# Reading a minibinder interface on Niemann-Pick type C2 sterol transporter 3

The most distinctive residue at this site is a proline at the centre of a short run in which leucine and proline alternate. A proline's backbone has no N–H to offer a hydrogen bond, and its ring is a small, firm, greasy surface. A binder meeting this stretch therefore finds mostly nonpolar side chains, with a few charged residues around them.

The target is Niemann-Pick type C2 sterol transporter 3 from the sea anemone Nematostella vectensis; the sequence shown may be one domain of it. NPC2 proteins are best known for carrying sterols such as cholesterol. Every structure and every binding outcome below was computed, not measured.

Target sequence: MLVPSSTKTIKYRDCGSQEGEIVGMDISPCDSEPCVLKRGTSVDGSLTFIPHEDLKRAKLSAHAIIDKLPLPLPIPSDACQGYGLSCPVDSGVKSMFKIHQAIESEFPVGNLTLKAAVTDSDTSQVVFCFEVDLEIA

Starting binder, 86 residues: PEVIFYFNGFEFEFLAEDEEEAEAAKSYLRPILAQYAKQYREERGENGEGGEDAKISENAMRWIRFNLRQYLRQYLEELEEEEEQQ

Computed backbone of the complex, before any changes:
């Protein structure tokens, strides 16, 4: 009942969600905040949100912020492919955006802030934007 | 053979099978590195007060090298898959 499989609802900062509203964010495995992502393992993240407009085409961007320096991350940019969204997503329908990431041995150890945003390709408005503090070990 | 790609005081080493692959890799990485160098220079300019620049610079360099290796790995794997499927 009270000790799930190390999934944690985590704190995040909204960085400009316009065409949608973030409801919550979960990371698994995660036992602390910042979540410690261990090299040699994989992590699953999910973000629950409600779009305010029909979402047909969307672009994902992500940065690792290191000592205040935002570094673009090499991730697939089509938010409608491979992240659990079935585009078009209807306005007002609670939806879940999912990421699975292997934390390979080459990942730098230490603290970072992950900043990610999904932008509606048709309106150029930000659907959601978040920052979350993480640690790699 | 080992290839050294030098850009704005930044040095990045990688392996390429021949000169054609080395040049393709450099052309693929150059705009990515240019963006990182620009962002890195701007951050140092705002903080250009000695000691902290060296520490921040080293952390940023580790992440930049990591990201470049991931970009290059994806690029070379994509090329290799295309050759094997033909």
């Amino acid at each position: 009942m009270l000790v799930p499989s190390s999934t944690k609802t985590i704190k995040y900062r909204d960085c400009g969600s316009q065409e949608g509203e973030i409801v919550g964010m979960d990371i698994s495995p995660c036992d602390s905040e910042p979540c410690v992502l261990k090299r040699g393992t994989s992590v699953d993240g999910s973000l629950t949100f409600i779009p305010h407009e029909d979402l047909k085409r969307a672009k994902l961007s992500a940065h690792a912020i290191i000592d205040k320096l935002p570094l673009p991350l090499p991730i697939p940019s089509d938010a409608c492919q491979g992240y659990g969204l079935s585009c078009p997503v209807d306005s007002g329908v609670k939806s879940m955006f999912k990421i699975h990431q292997a934390i390979e041995s080459e990942f730098p150890v230490g603290n970072l802030t992950l900043k990610a945003a999904v932008t509606d390709s048709d309106t150029s408005q930000v659907v959601f934007c978040f920052e979350v503090d993480l640690e790699i070990a | 053979p080992e290839v050294i790609f030098y850009f704005n005081g930044f040095e990045f080493e990688f392996l390429a099978e021949d000169e054609e692959e080395a040049e393709a890799a450099k052309s693929y990485l150059r705009p990515i590195l240019a963006q990182y160098a620009k962002q890195y220079r701007e951050e140092r300019g705002e903080n250009g007060e000695g000691g902290e620049d060296a520490k921040i610079s080293e952390n940023a360099m580790r992440w930049i090298r990591f990201n470049l290796r991931q970009y290059l790995r994806q690029y070379l794997e994509e090329l290799e898959e295309e050759e094997e499927q033909q």

The central proline is the target's Pro72, in the run from Leu69 to Pro74. Two binder helices covered the site. From helix 1, Tyr36 lay against the target's Leu71 and Pro72. From helix 2, Trp63 reached the target's Ala64, Ile66, Leu71, Pro108, Leu112 and Ile136, while Phe66 covered Glu106, Phe107 and Pro108. Arg73 formed salt bridges with the target's Glu104 and Glu106. This was the first parent sequence, and each round below was compared with the best sequence so far.

1. The first edit was Gln35Asn, on helix 1. The model rated the result about as likely to bind as the parent sequence, which was kept. Gln35 had only grazed the target's Pro72, and Asn35 did the same. The two side chains are both polar and differ by little more than length, which probably explains why so little changed.

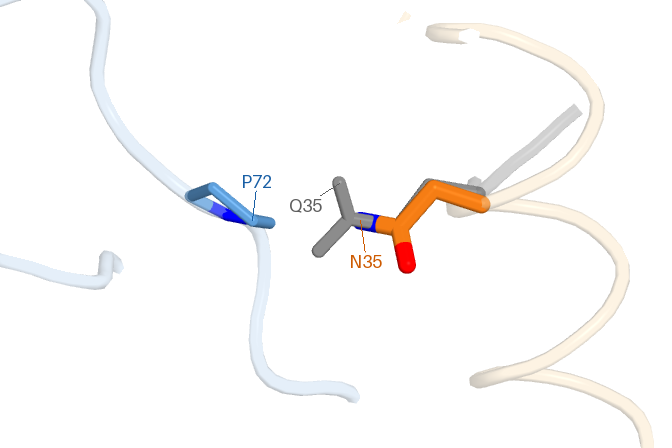
Close-up of Gln35Asn beside the target's Pro72, with the old side chain in gray, the new one in orange and the target in blue. These views use one predicted model apiece and draw its polar contacts as dashes; the text counts only contacts that most of the models share.

2. This round joined Ala60Leu + Asn67Ile, both on helix 2. The pair was more likely to bind, by the model, and became the new parent sequence. Leu60 settled against the target's Ile66 and Leu69, where Ala60 had made only slight contact. Asn67 had hydrogen-bonded through its side chain to the backbone of Pro72; Ile67 gave that up and lay against Leu71 and Leu73. Greasy side chains probably suited these greasy neighbours, but the round cannot divide the credit between the two edits.

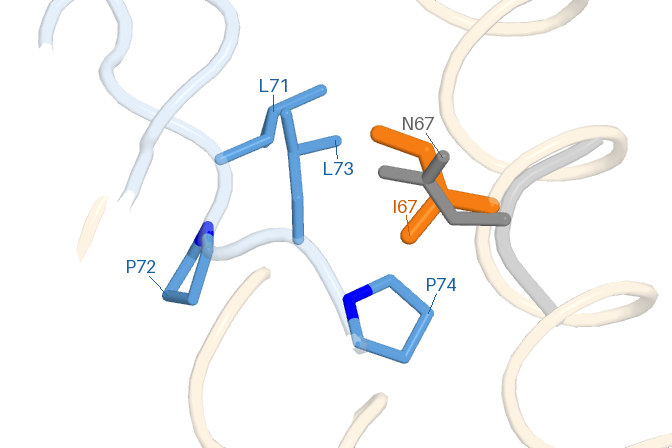
Close-up of Asn67Ile with the target's Leu71, Pro72, Leu73 and Pro74.

3. Next came Leu60Lys + Phe66Met. By the model this version was far less likely to bind, so the parent sequence stayed. Lys60 left the target's Ile66 and lay near Asp67 and Leu69, while Met66 still touched Glu106, Phe107 and Pro108, as Phe66 had. Contacts from Ser57, Gln70 and Arg73 to the target were also lost. A charged side chain in a greasy spot is a plausible part of the cause, though the two edits were not separated.

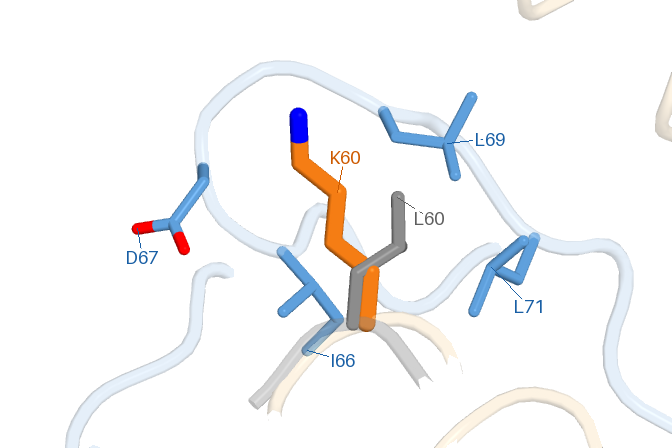
Close-up of Leu60Lys with the target's Ile66, Asp67, Leu69 and Leu71.

4. Tyr71Pro, on helix 2, was the next edit, and the model found it about as likely to bind as the parent sequence, which did not change. Tyr71 had hydrogen-bonded to the backbone of the target's Pro72 and rested on Pro72 and Pro74; Pro71 kept no steady contact. Tyr36 and Gln39 gained contact with Leu69, which may have offset some of the loss, although other contacts disappeared too.

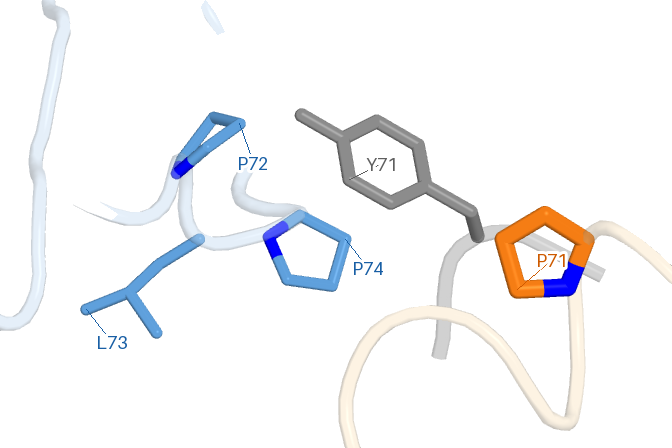
Close-up of Tyr71Pro with the target's Pro72, Leu73 and Pro74.

5. Two neighbours on helix 2 changed together in Arg62Leu + Trp63Ile. The outcome was far less likely to bind, by the model, and the parent sequence was retained. Before, Arg62 had touched the target's Pro108, and Trp63 had covered Ile66, Pro108 and Leu112. Afterwards the model no longer settled on a placement that could be trusted, so new contacts cannot be read. Losing the broad tryptophan may have mattered, but neither edit can be blamed alone.

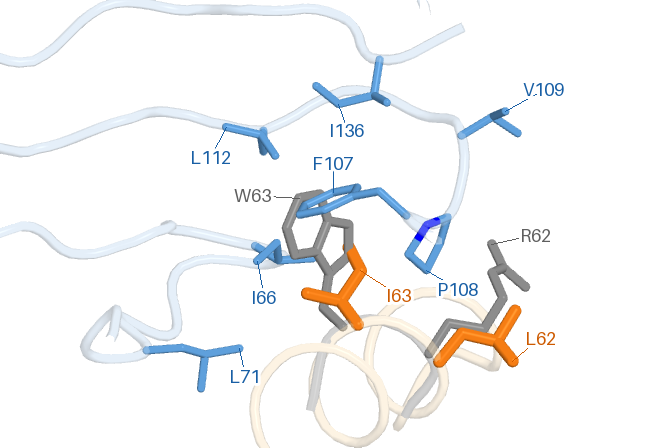
Close-up of Trp63Ile and Arg62Leu with the target's Ile66, Leu71, Phe107, Pro108, Val109, Leu112 and Ile136.

6. Position 60 returned with Leu60Phe. This was less likely to bind, by the model, and was not carried forward. Phe60 kept the target's Ile66 and Leu69 and added Leu71, so the contact list grew while the prediction fell. The contacts do not explain that; the larger ring may simply have fitted less comfortably than leucine.

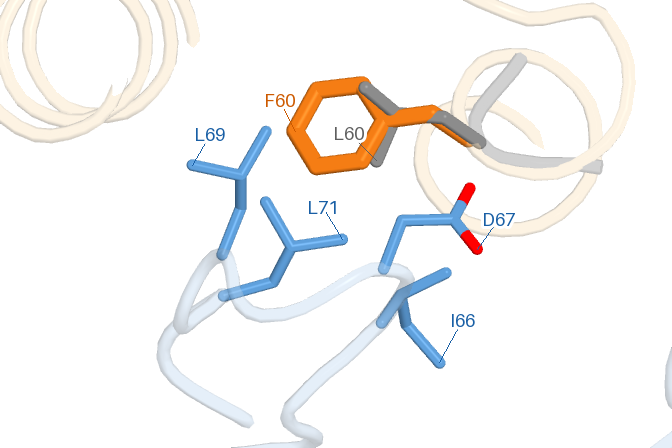
Close-up of Leu60Phe with the target's Ile66, Asp67, Leu69 and Leu71.

7. On helix 1, the edit was Tyr36Trp. The model judged it more likely to bind, and it joined the parent sequence. Tyr36 had rested on the target's Leu71 and Pro72 and hydrogen-bonded to the backbone of Pro72. Trp36 kept both greasy contacts but lost the hydrogen bond. The larger aromatic surface probably more than made up for it.

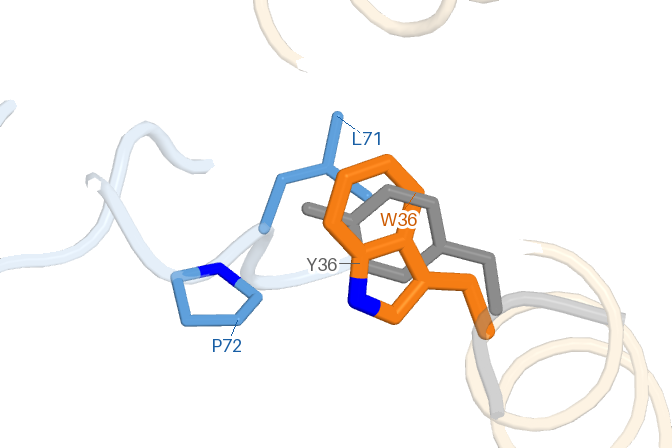
Close-up of Tyr36Trp with the target's Leu71 and Pro72.

8. Glu43Ile, also on helix 1, followed. It too was more likely to bind, by the model, and the parent sequence was updated. Glu43 had made only passing contact with the target's Lys68, despite their opposite charges. Ile43 sat against both Lys68 and Leu69. A nonpolar side chain probably suited Leu69 better than a charged one. Elsewhere, Asn59 gained a hydrogen bond to the backbone of the target's Asn111, and Trp63 reached Ile136.

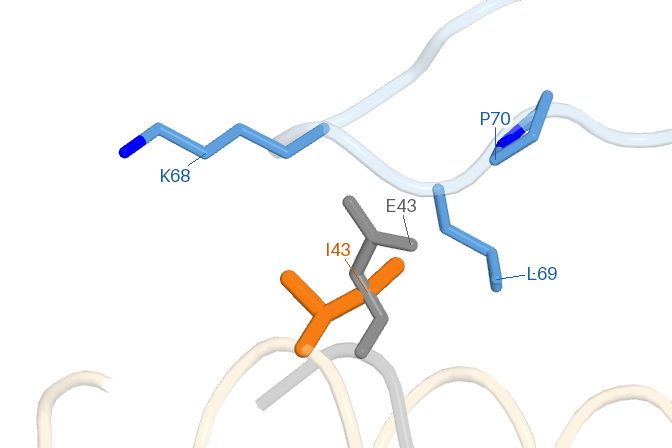
Close-up of Glu43Ile with the target's Lys68, Leu69 and Pro70.

9. Tyr71His put a smaller, more polar ring at position 71. The model saw it as about as likely to bind, and the parent sequence stood. His71 kept the hydrogen bond to the backbone of the target's Pro72 and the contact with Pro74, but no longer rested on Pro72. Keeping much of the tyrosine's role may be why the change cost so little, even with Asn59's bond to Asn111 gone.

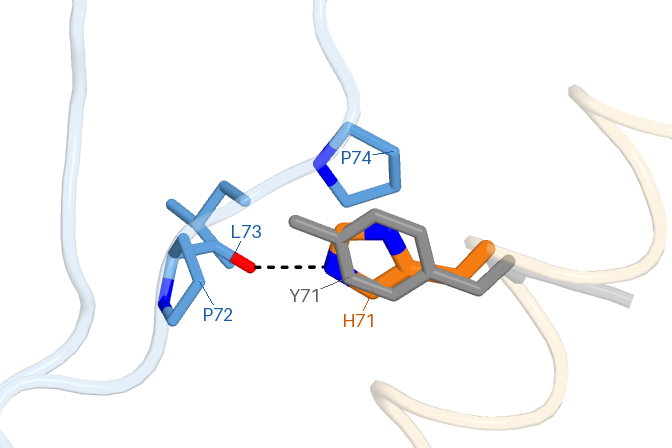
Close-up of Tyr71His with the target's Pro72, Leu73 and Pro74.

10. Glu21Phe + Asn59Ser touched both helices. Together they were less likely to bind, by the model, and were dropped. Position 21 had no steady contact with the target before or after. Asn59 had hydrogen-bonded to the backbone of the target's Asn111, whereas Ser59 only skimmed Ile66. The shorter serine may have cost something, but this round does not separate it from Glu21Phe.

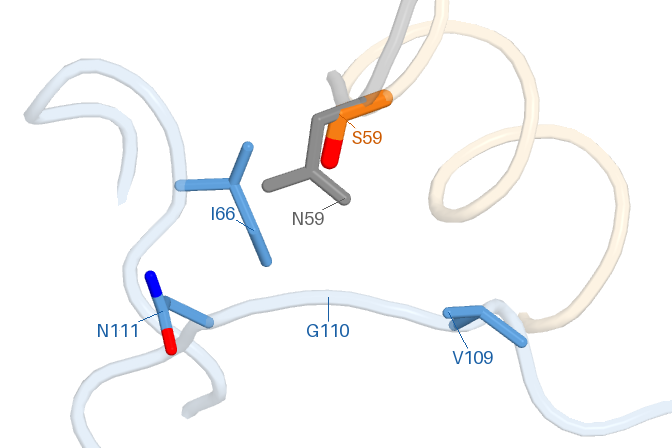
Close-up of Asn59Ser with the target's Ile66, Val109, Gly110 and Asn111.

11. In this round the edits were Ala22Lys + Gln70Leu. The result was about as likely to bind, by the model, leaving the parent sequence in place. Position 22 stayed clear of the target throughout. At position 70, glutamine and leucine both rested on the target's Pro74, so little at the interface had changed.

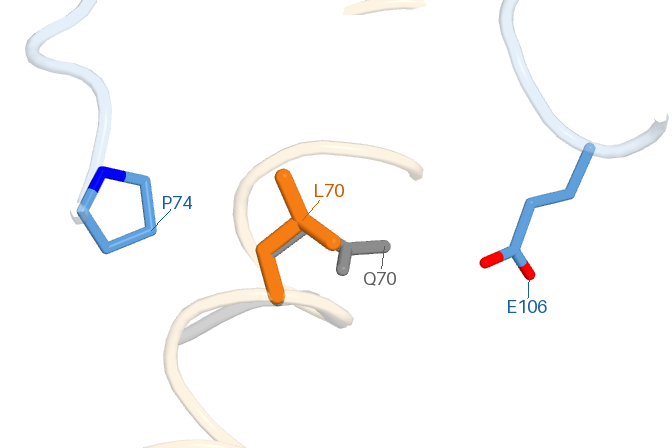
Close-up of Gln70Leu with the target's Pro74 and Glu106.

12. Trp63Ile was then tried by itself. The model called it less likely to bind, and the tryptophan was kept. Trp63 had spanned the target's Ala64, Ile66, Pro108, Leu112 and Ile136; Ile63 held only Ile66 and Pro108. Isoleucine is greasy too, so the shortfall was probably one of size. Asn59, Gln70 and Arg73 also lost contacts with the target.

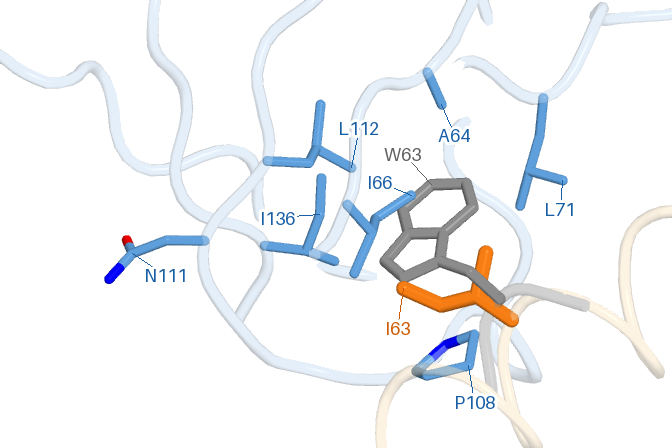
Close-up of Trp63Ile with the target's Ala64, Ile66, Leu71, Pro108, Asn111, Leu112 and Ile136.

13. Gln70Leu came back alone. It was about as likely to bind, by the model, and the parent sequence did not move. Both side chains rested on the target's Pro74, and no other contact changed. One proline probably gives leucine little more to hold than it gives glutamine.

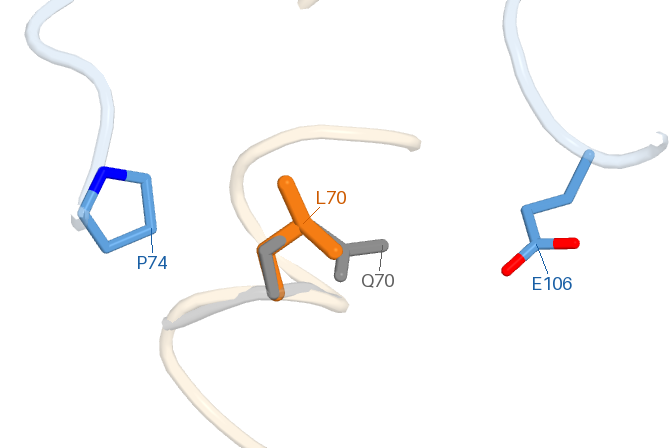
Close-up of Gln70Leu with the target's Pro74 and Glu106.

14. Asn59Ser + Gln70Leu came next. The pair was about as likely to bind as the parent sequence, by the model, and was not adopted. Ser59 again lost the hydrogen bond to the backbone of Asn111, Leu70 stayed on Pro74, and Arg73's salt bridge with the target's Glu106 vanished. Since Gln70Leu alone had also been neutral, Asn59Ser looks tolerable here, which makes it a less likely culprit in round 10.

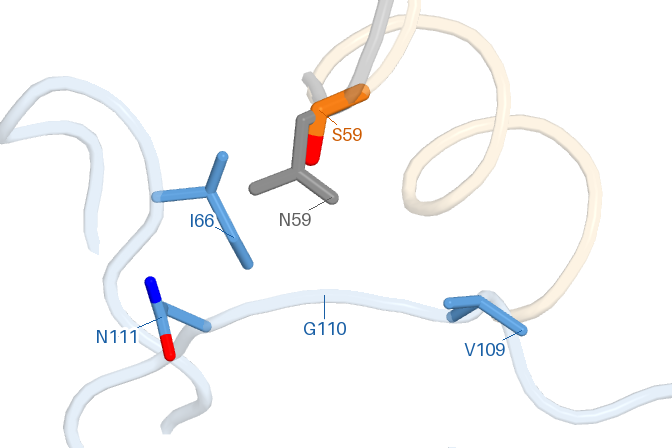
Close-up of Asn59Ser with the target's Ile66, Val109, Gly110 and Asn111.

15. Gln39Ile + Tyr71His drew on both helices. By the model the binder was about as likely to bind, so the parent sequence remained. Ile39 kept the target's Leu69 but lost Pro70, and His71 again kept its hydrogen bond to the backbone of Pro72. The greasier side chain at 39 gained no new contact, which may be why it brought no advantage.

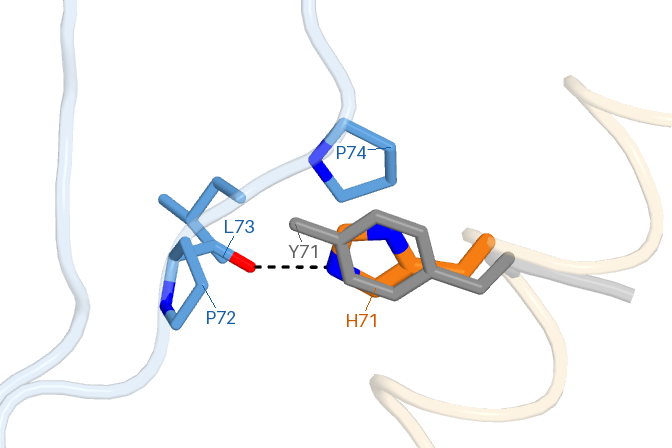
Close-up of Tyr71His with the target's Pro72, Leu73 and Pro74.

16. This round paired Tyr40Val + Phe66Tyr. The model made it far less likely to bind, and the parent sequence was kept. Yet Val40 still met the target's Leu69, and Tyr66 still met Glu106, Phe107 and Pro108. Contacts from Gln39, Asn59 and Trp63 were lost, but similar losses had been harmless in round 15. The contacts do not account for the size of the drop, nor show which edit caused it.

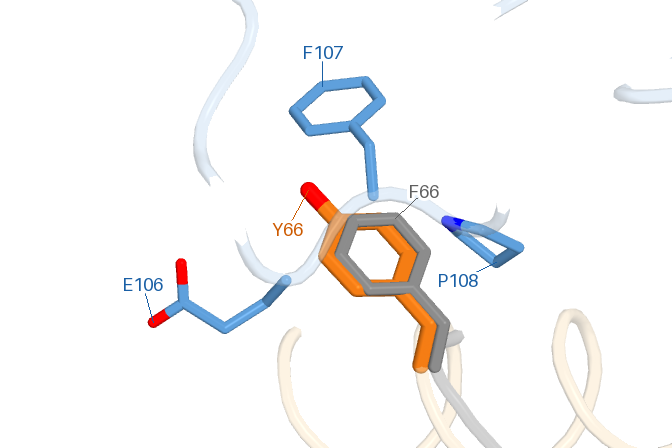
Close-up of Phe66Tyr with the target's Glu106, Phe107 and Pro108.

17. Leu60Lys was now tested alone. It was less likely to bind, by the model, and leucine stayed. Lys60 exchanged the target's Ile66 for Asp67 and Leu69. Being near an oppositely charged aspartate evidently did not compensate, probably because a charged side chain is poorly suited to this greasy patch. Ile43 also shifted, from Lys68 and Leu69 to Pro70.

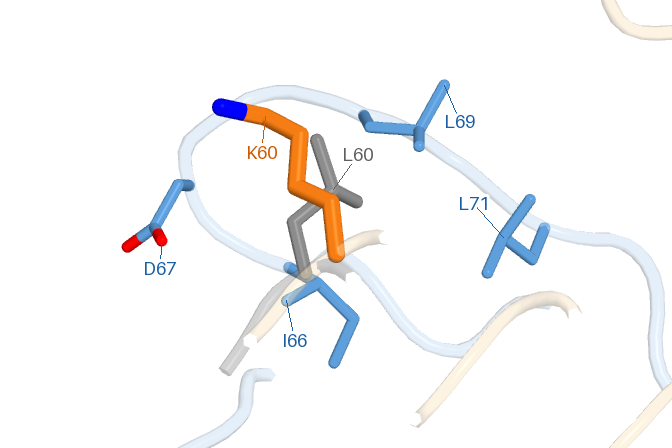
Close-up of Leu60Lys with the target's Ile66, Asp67, Leu69 and Leu71.

18. The edit here was Arg44Ala, on helix 1. The model found it about as likely to bind, and the parent sequence was unchanged. Neither side chain had steady contact with the target, which fits the small effect. Asn47 gained a hydrogen bond to the target's Lys68, while Gln39 lost Leu69.

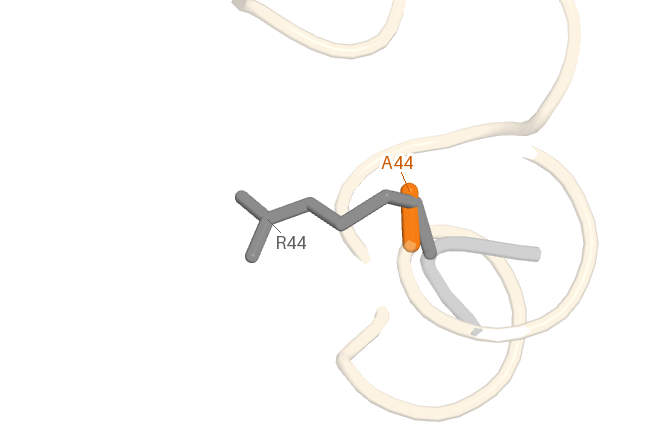
Close-up of Arg44Ala, with no target residue close enough to be drawn.

The best sequence overall was the parent from round 8, carrying Tyr36Trp, Glu43Ile, Ala60Leu and Asn67Ile. By the model it was far more likely to bind than the starting binder, and its predicted interface was confident.

Final binder: PEVIFYFNGFEFEFLAEDEEEAEAAKSYLRPILAQWAKQYREIRGENGEGGEDAKISENLMRWIRFILRQYLRQYLEELEEEEEQQ

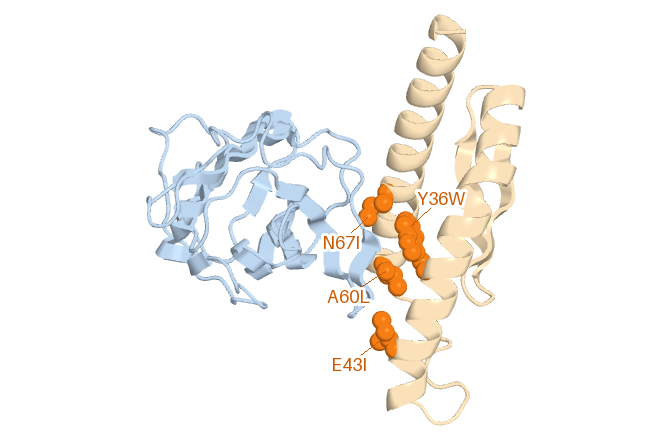
The whole final complex, with the target in pale blue, the binder in pale orange and the side chains that differ from the start as orange spheres.

What this target wants, as far as the predictions go, is a greasy surface of the right size along its leucine–proline run. They favor a large aromatic at position 36, where tryptophan did better than tyrosine against Leu71 and Pro72, and a nonpolar side chain at 43, beside Lys68 and Leu69. At 60 they favor leucine over lysine or phenylalanine: greasy, but not too bulky. Isoleucine at 67 suits Leu71 and Leu73, though it was tested only alongside Ala60Leu.

Trp63 carries the other half of the site, and the predictions favor keeping its full width across Ile66, Pro108, Leu112 and Ile136. Phe66 is best left alone, with some doubt, since both of its replacements came with a second edit. The same caution covers Arg62 and Tyr40.

Other positions look forgiving. Glutamine or leucine served equally at 70, and tyrosine, histidine or proline at 71. Serine at 59 was tolerated in one pairing but not in another. What the predictions advise against is a charge at 60, a smaller side chain at 63, and trusting a longer contact list by itself: Leu60Phe gained a contact and still fared worse.